Engineer: The target is the phage head-tail adapter protein from Cupriavidus: MGFDPAVFWSAFRSAGMLTTASWSGGPDFDVGFEEPETLMVEGALHVAERTIEYQTQDAPTLRRDDVVTIDGKRYRLSQTPQKQGDGFFSRAVLETAP

The starting nanobody, numbered sequentially along its chain, is: QVQLVESGGGLVQAGGSLRLSCAASGRIYSRKIMGWFRQAPGKERDIVAAIFLSNDTTYYADSVKGRFTISRDNAKNTVYLQMNSLKPEDTAVYYCNAGNSVFFLYQTDESWGQGTQVTVSS

What does the site look like?

Analyst: The target offers a largely hydrophobic helical face, including Phe8, Trp9, Ala11, Phe12 and Ala15, flanked by Phe3 and Met17 in loops. Nearby strands carry Glu53, Gln84, Phe89 and Arg91. All structures and binding changes here are computed, not measured.

Engineer: The starting design is our template. Which binds more tightly, the template or its CDR2 variant N55Y?

Analyst: The template is predicted to. Asn55 hydrogen-bonds to the backbone of target Ser14 and rests against Ala15. Tyrosine keeps only the packing, and the neighbouring bond from binder Ser54 to the target backbone also disappears. A compact polar group probably suits this helix end better.

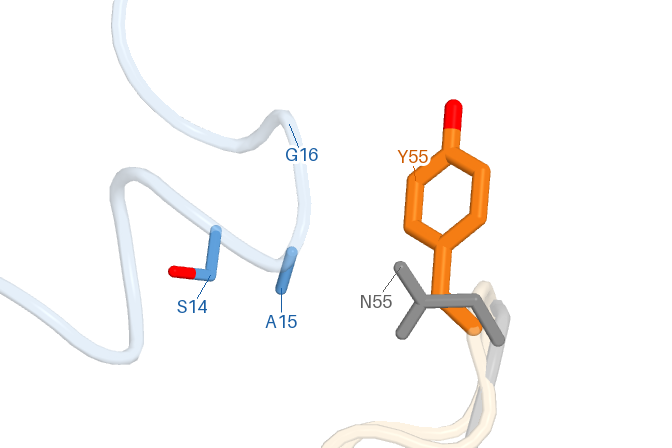
N55Y beside target Ser14 and Ala15, with the old side chain gray, the new one orange and target residues blue. Dashes in these pictures mark polar contacts in a single prediction; only those that persist from model to model count as bonds in the text.

Engineer: Does Y106K, in CDR3, strengthen binding?

Analyst: No, predicted binding stays about the same, so the template stands. Tyr106 lies against target Gln84, Gly85 and Phe89, whereas lysine only grazes Gly85. The ring's packing seems to contribute little here.

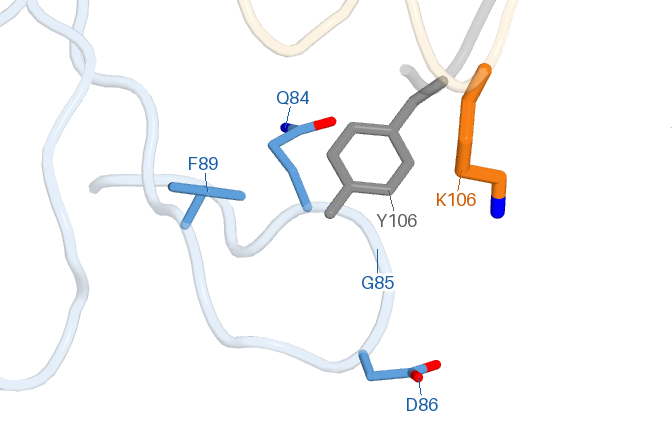
Y106K near target Gln84, Gly85 and Phe89.

Engineer: How do V102N and Y106T together, both in CDR3, alter recognition?

Analyst: Predicted recognition becomes far worse, and the variant cannot be placed reliably. In the template, Val102 nestles against target Trp9, Phe12, Glu53 and Phe89, with its backbone bonded to Glu53. A polar amide among those rings is a plausible cause, but Tyr106 changes too, so neither mutation can be blamed alone.

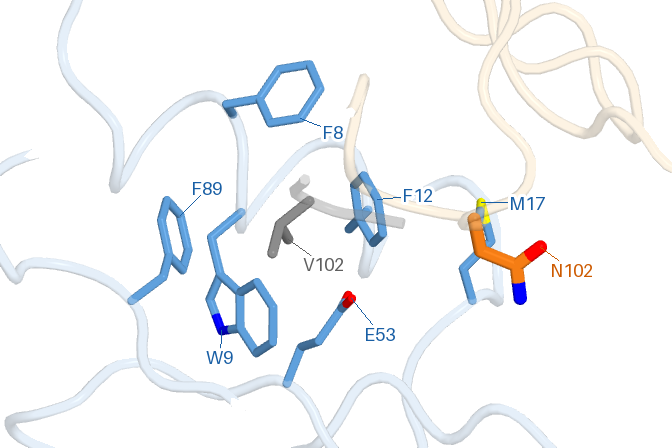
V102N, laid onto the earlier design's pose, among target Trp9, Phe12, Glu53 and Phe89.

Engineer: Compare R27K, in CDR1, with the template. Which binds more tightly?

Analyst: Neither; the predictions look equivalent, and arginine stays. Arg27 only brushes target Leu39, Val41 and Glu42, and lysine makes no lasting contact. The swap preserves the charge at a peripheral position, which probably explains the indifference.

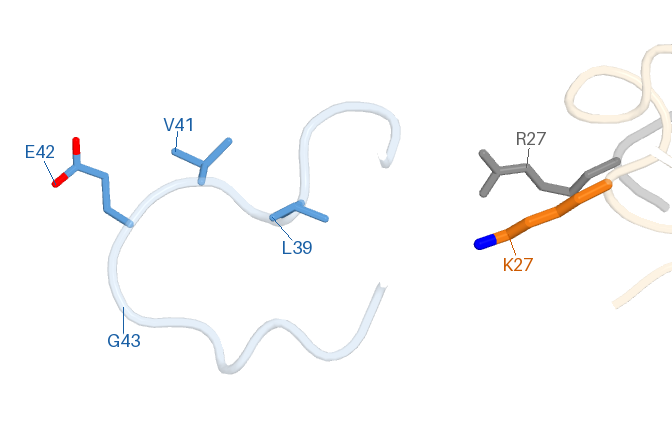
R27K near target Leu39, Val41 and Glu42.

Engineer: Does S54T, in CDR2, strengthen binding?

Analyst: No, computed binding is about level, so we keep serine. Both side chains carry a hydroxyl, and both hydrogen-bond to the backbone of target Ala15. Threonine adds packing against Met17 without apparent benefit.

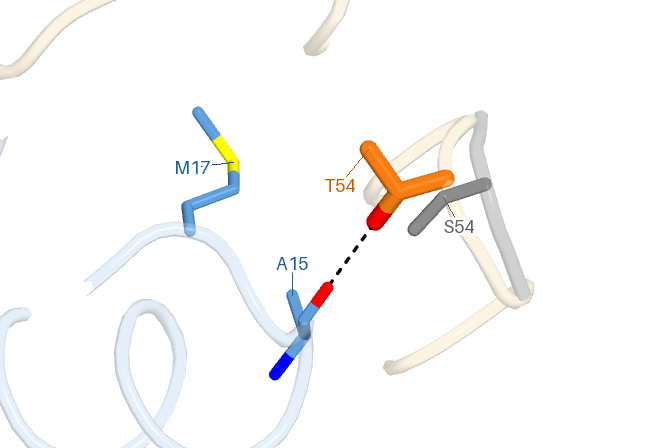
S54T beside target Ala15 and Met17.

Engineer: How does T57I, also in CDR2, alter recognition?

Analyst: It worsens in the prediction. Thr57 sits against target Ala15, while isoleucine merely skims Ala11, Ser14 and Ala15. The larger, greasier side chain apparently fits this stretch of helix less well.

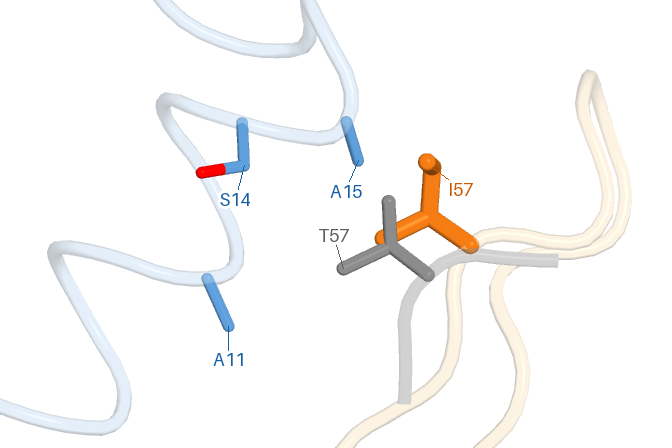
T57I near target Ala11, Ser14 and Ala15.

Engineer: Which binds more tightly, the template or F103Q in CDR3?

Analyst: The F103Q variant is predicted to, and it becomes the template. Phe103 leans on target Glu53, Gln84 and Arg91, all polar or charged. Glutamine trades that packing for a hydrogen bond to Gln84. An amide can both donate and accept hydrogen bonds, so it likely suits this patch better than a nonpolar ring.

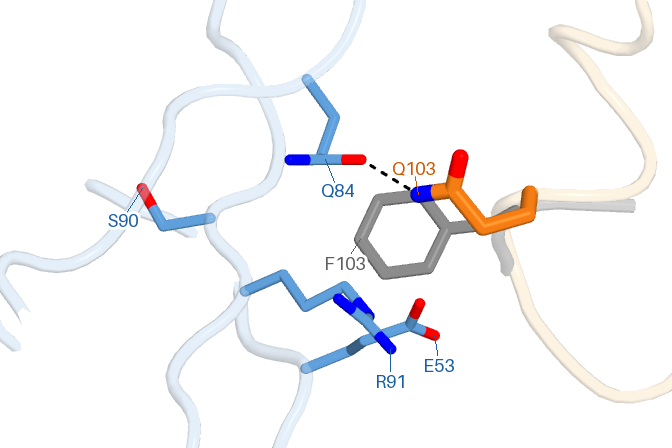
F103Q among target Glu53, Gln84 and Arg91.

Engineer: With Gln103 in place, does Y106R strengthen binding?

Analyst: No, predicted binding gets weaker. Arginine gains a hydrogen bond to target Gln84 but gives up tyrosine's packing on Gln84, Gly85 and Phe89. Lysine shed that packing harmlessly on the earlier template, so the contacts don't fully explain this loss.

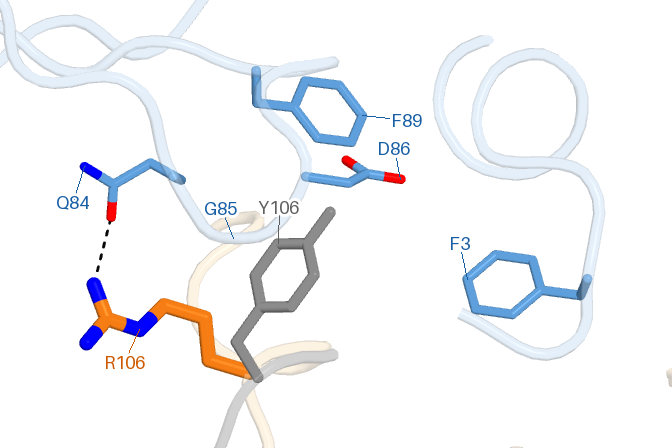
Y106R near target Gln84, Gly85 and Phe89.

Engineer: How does S101Y, in CDR3, alter recognition?

Analyst: Modelled recognition deteriorates sharply. Ser101 hydrogen-bonds to target Glu53. Tyrosine abandons that bond, packs against Phe12, Met17, Leu18 and Gly32, and bonds to the Met17 backbone. Meanwhile, binder Val102 loses target Phe12 and binder Thr57 loses target Ala11. The bulky ring seems to win its contacts by disturbing more valuable ones.

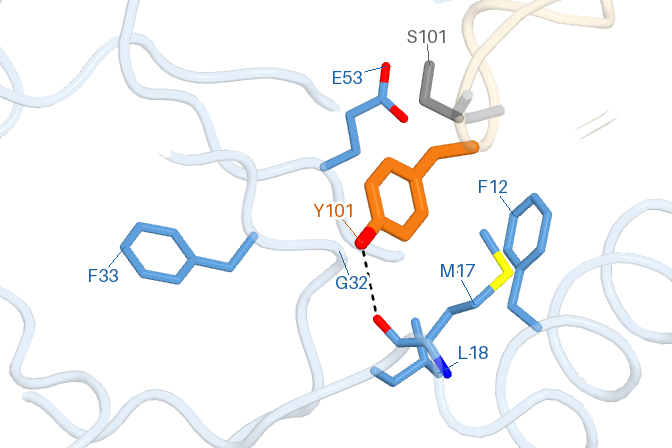
S101Y among target Phe12, Met17, Leu18, Gly32 and Glu53.

Engineer: Compare F52Y, in CDR2, with the template. Which is tighter?

Analyst: The template, by a wide predicted margin. Phe52 is surrounded by target Phe8, Ala11, Phe12, Ala15 and Met17. Tyrosine keeps them all and adds a hydrogen bond to the Phe8 backbone, so the contacts alone don't account for the drop. Burying a hydroxyl in this hydrophobic spot may cost more than the bond repays.

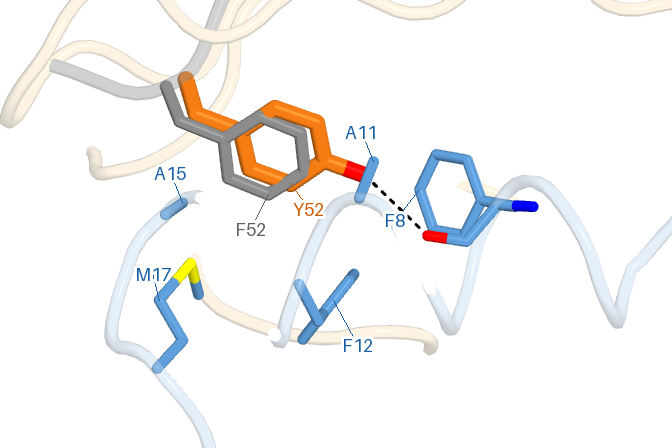
F52Y against target Phe8, Ala11, Phe12, Ala15 and Met17.

Engineer: Does L105I, in CDR3, strengthen binding?

Analyst: Yes, predicted binding strengthens, and Ile105 joins the template. Leucine and isoleucine both pack against target Phe3 and Phe8. Elsewhere, binder Gln103 gains a hydrogen bond to target Glu53. Framework Asp62 forms a backbone-to-backbone bond with target Gly2, though it also approaches the like-charged Asp4. Branching nearer the backbone may subtly reseat the binder.

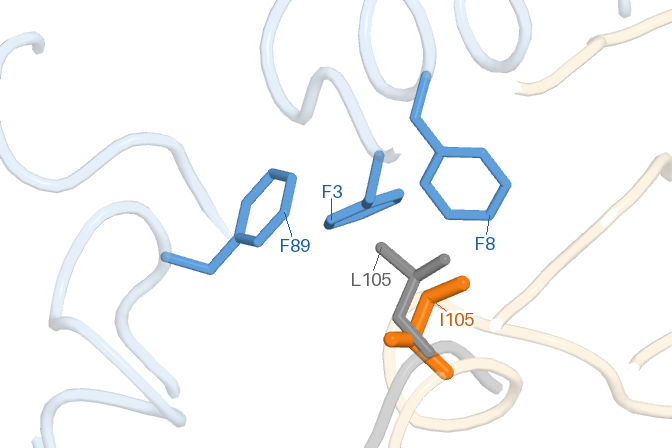
L105I beside target Phe3 and Phe8.

Engineer: How does I33T, in CDR1, alter recognition?

Analyst: It is predicted to become much worse. Ile33 packs against target Phe12, whereas threonine hardly reaches Phe12 or Met17. Binder Asn55, Thr57 and Tyr59 lose contacts with target Ser14, Ala11 and Phe3, respectively. New packing elsewhere on target Phe8 and Phe12 doesn't compensate. Threonine is probably too short and polar for this spot.

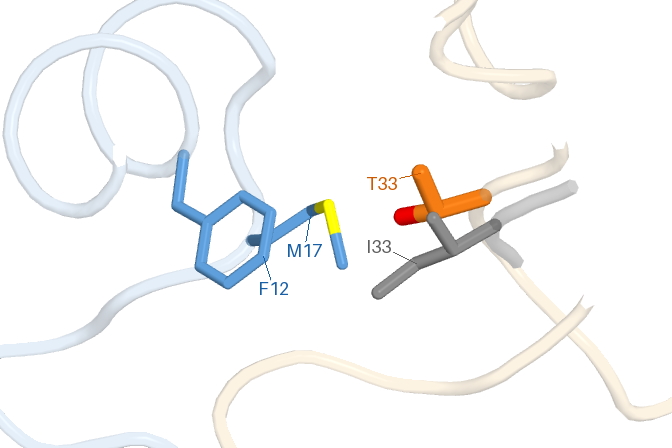
I33T near target Phe12 and Met17.

Engineer: Which binds more tightly, the template or S54I in CDR2?

Analyst: The template has the better predicted binding. Isoleucine cannot make serine's hydrogen bond to the backbone of target Ala15 and scarcely touches that residue. Binder Asp62 moves away from target Asp4, but that doesn't offset the loss. Since threonine was tolerated, the hydroxyl appears to be what matters.

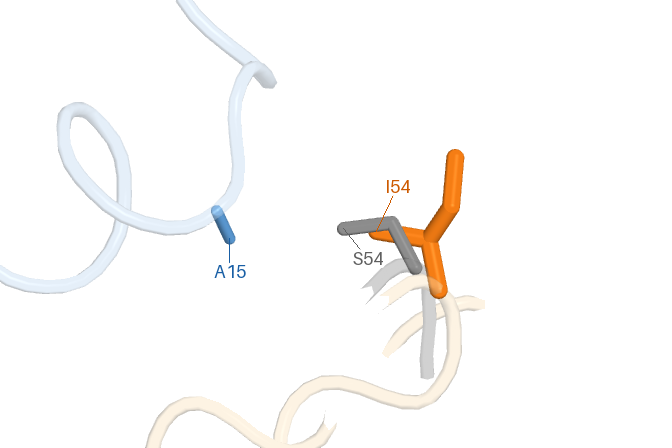
S54I beside target Ala15.

Engineer: Do V102I and F104L together, both in CDR3, strengthen binding?

Analyst: Yes, the prediction improves, and both enter the template. Ile102 retains valine's packing and its backbone bond to target Glu53, and also reaches Phe8. Phe104 only grazed target Phe8, and leucine has no consistent contact. Framework Ile47 gains packing on that ring while binder Phe52 loses it. Fuller filling of the aromatic pocket could explain the gain, but neither mutation appears alone to confirm it.

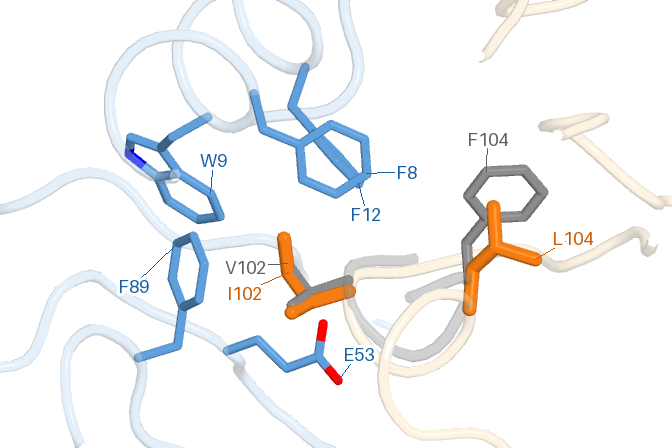
V102I and F104L, with target Phe8, Trp9, Phe12, Glu53 and Phe89.

Engineer: How does T57S, in CDR2, alter recognition?

Analyst: Computed recognition worsens. Thr57 now packs against target Ala11 and Ala15, and serine, lacking the methyl group, makes only glancing contact with them. With isoleucine also worse, threonine's size and shape seem well matched to these alanines.

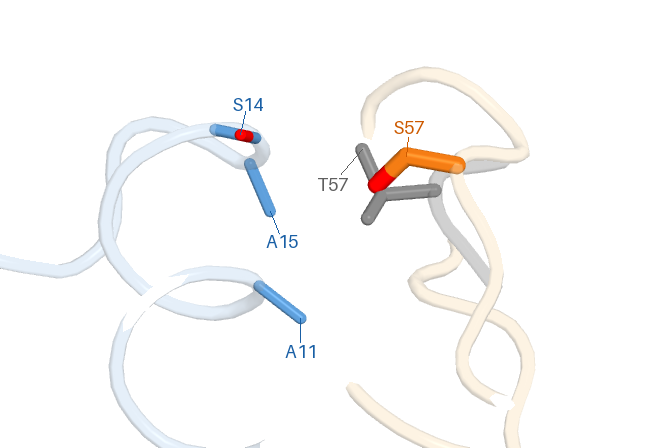
T57S near target Ala11 and Ala15.

Engineer: Compare the template with I33Y in CDR1 plus Y59P in CDR2. Which binds more tightly?

Analyst: The template is predicted to bind far more tightly. Tyr33 keeps isoleucine's contact with target Phe12 but exchanges Met17 for Phe8. Pro59 touches target Phe3 and Ala11, giving up tyrosine's packing on Val7 and Phe8 and its hydrogen bond to the Asp4 backbone. Binder Ile102 and Ile105 lose target Phe8 and Phe3, respectively, although binder Phe52 and Asn55 gain packing. Crowding by the new ring or distortion by proline could be responsible; their effects can't be separated.

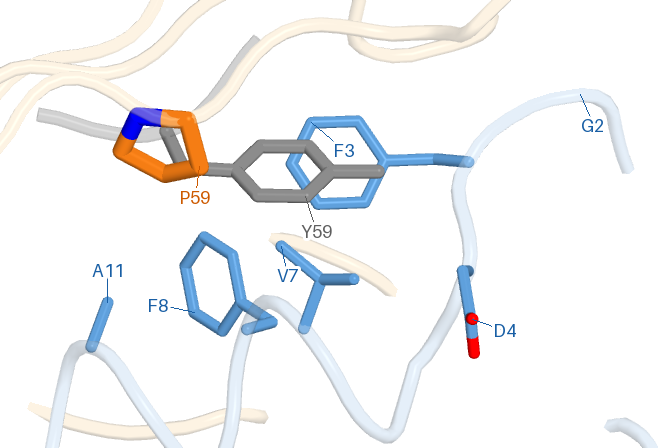
Y59P near target Phe3, Asp4, Val7, Phe8 and Ala11.

Engineer: Which design is best overall?

Analyst: The one carrying V102I, F103Q, F104L and L105I, all in CDR3. It is predicted to bind far better than the start, with a confidently modelled interface: QVQLVESGGGLVQAGGSLRLSCAASGRIYSRKIMGWFRQAPGKERDIVAAIFLSNDTTYYADSVKGRFTISRDNAKNTVYLQMNSLKPEDTAVYYCNAGNSIQLIYQTDESWGQGTQVTVSS

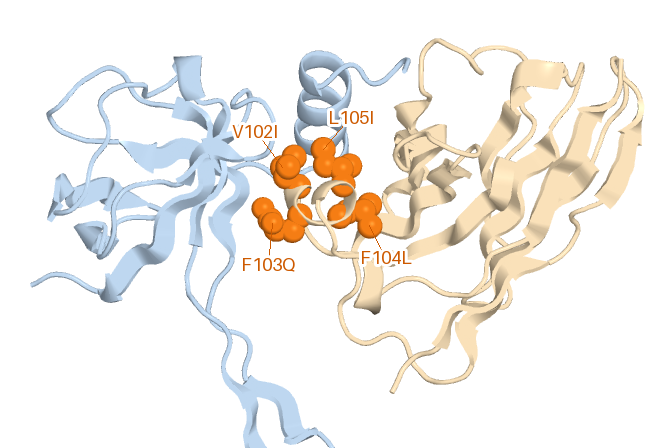
The final complex, with the target pale blue, the binder pale orange and side chains that differ from the start as orange spheres.

Engineer: So what does this target want from a binder?

Analyst: The predictions favor closely fitted nonpolar side chains over the target's Phe3, Phe8, Trp9, Phe12 and Met17. The binder supplies these through Ile33, Phe52, Ile105 and Ile102, the last supported only by paired mutations. Binder Ile47 and Tyr59 also cover this face, though neither is varied alone.

Around that core, they favor modest polar groups. Binder position 54 needs a hydroxyl and 55 does better as asparagine, bonding to the target backbone at Ala15 and Ser14. Threonine suits 57, while Ser101 and Gln103 engage target Glu53, and Gln103 also bonds to target Gln84. Binder positions 27 and 106 accept lysine without predicted gain.

They disfavor tyrosine at binder positions 52, 55 and 101, threonine at 33, isoleucine at 54, isoleucine or serine at 57, and arginine at 106. Across these rounds, a new hydrogen bond or extra packing is no guarantee of better predicted binding; the side chain's size and polarity must also suit its surroundings.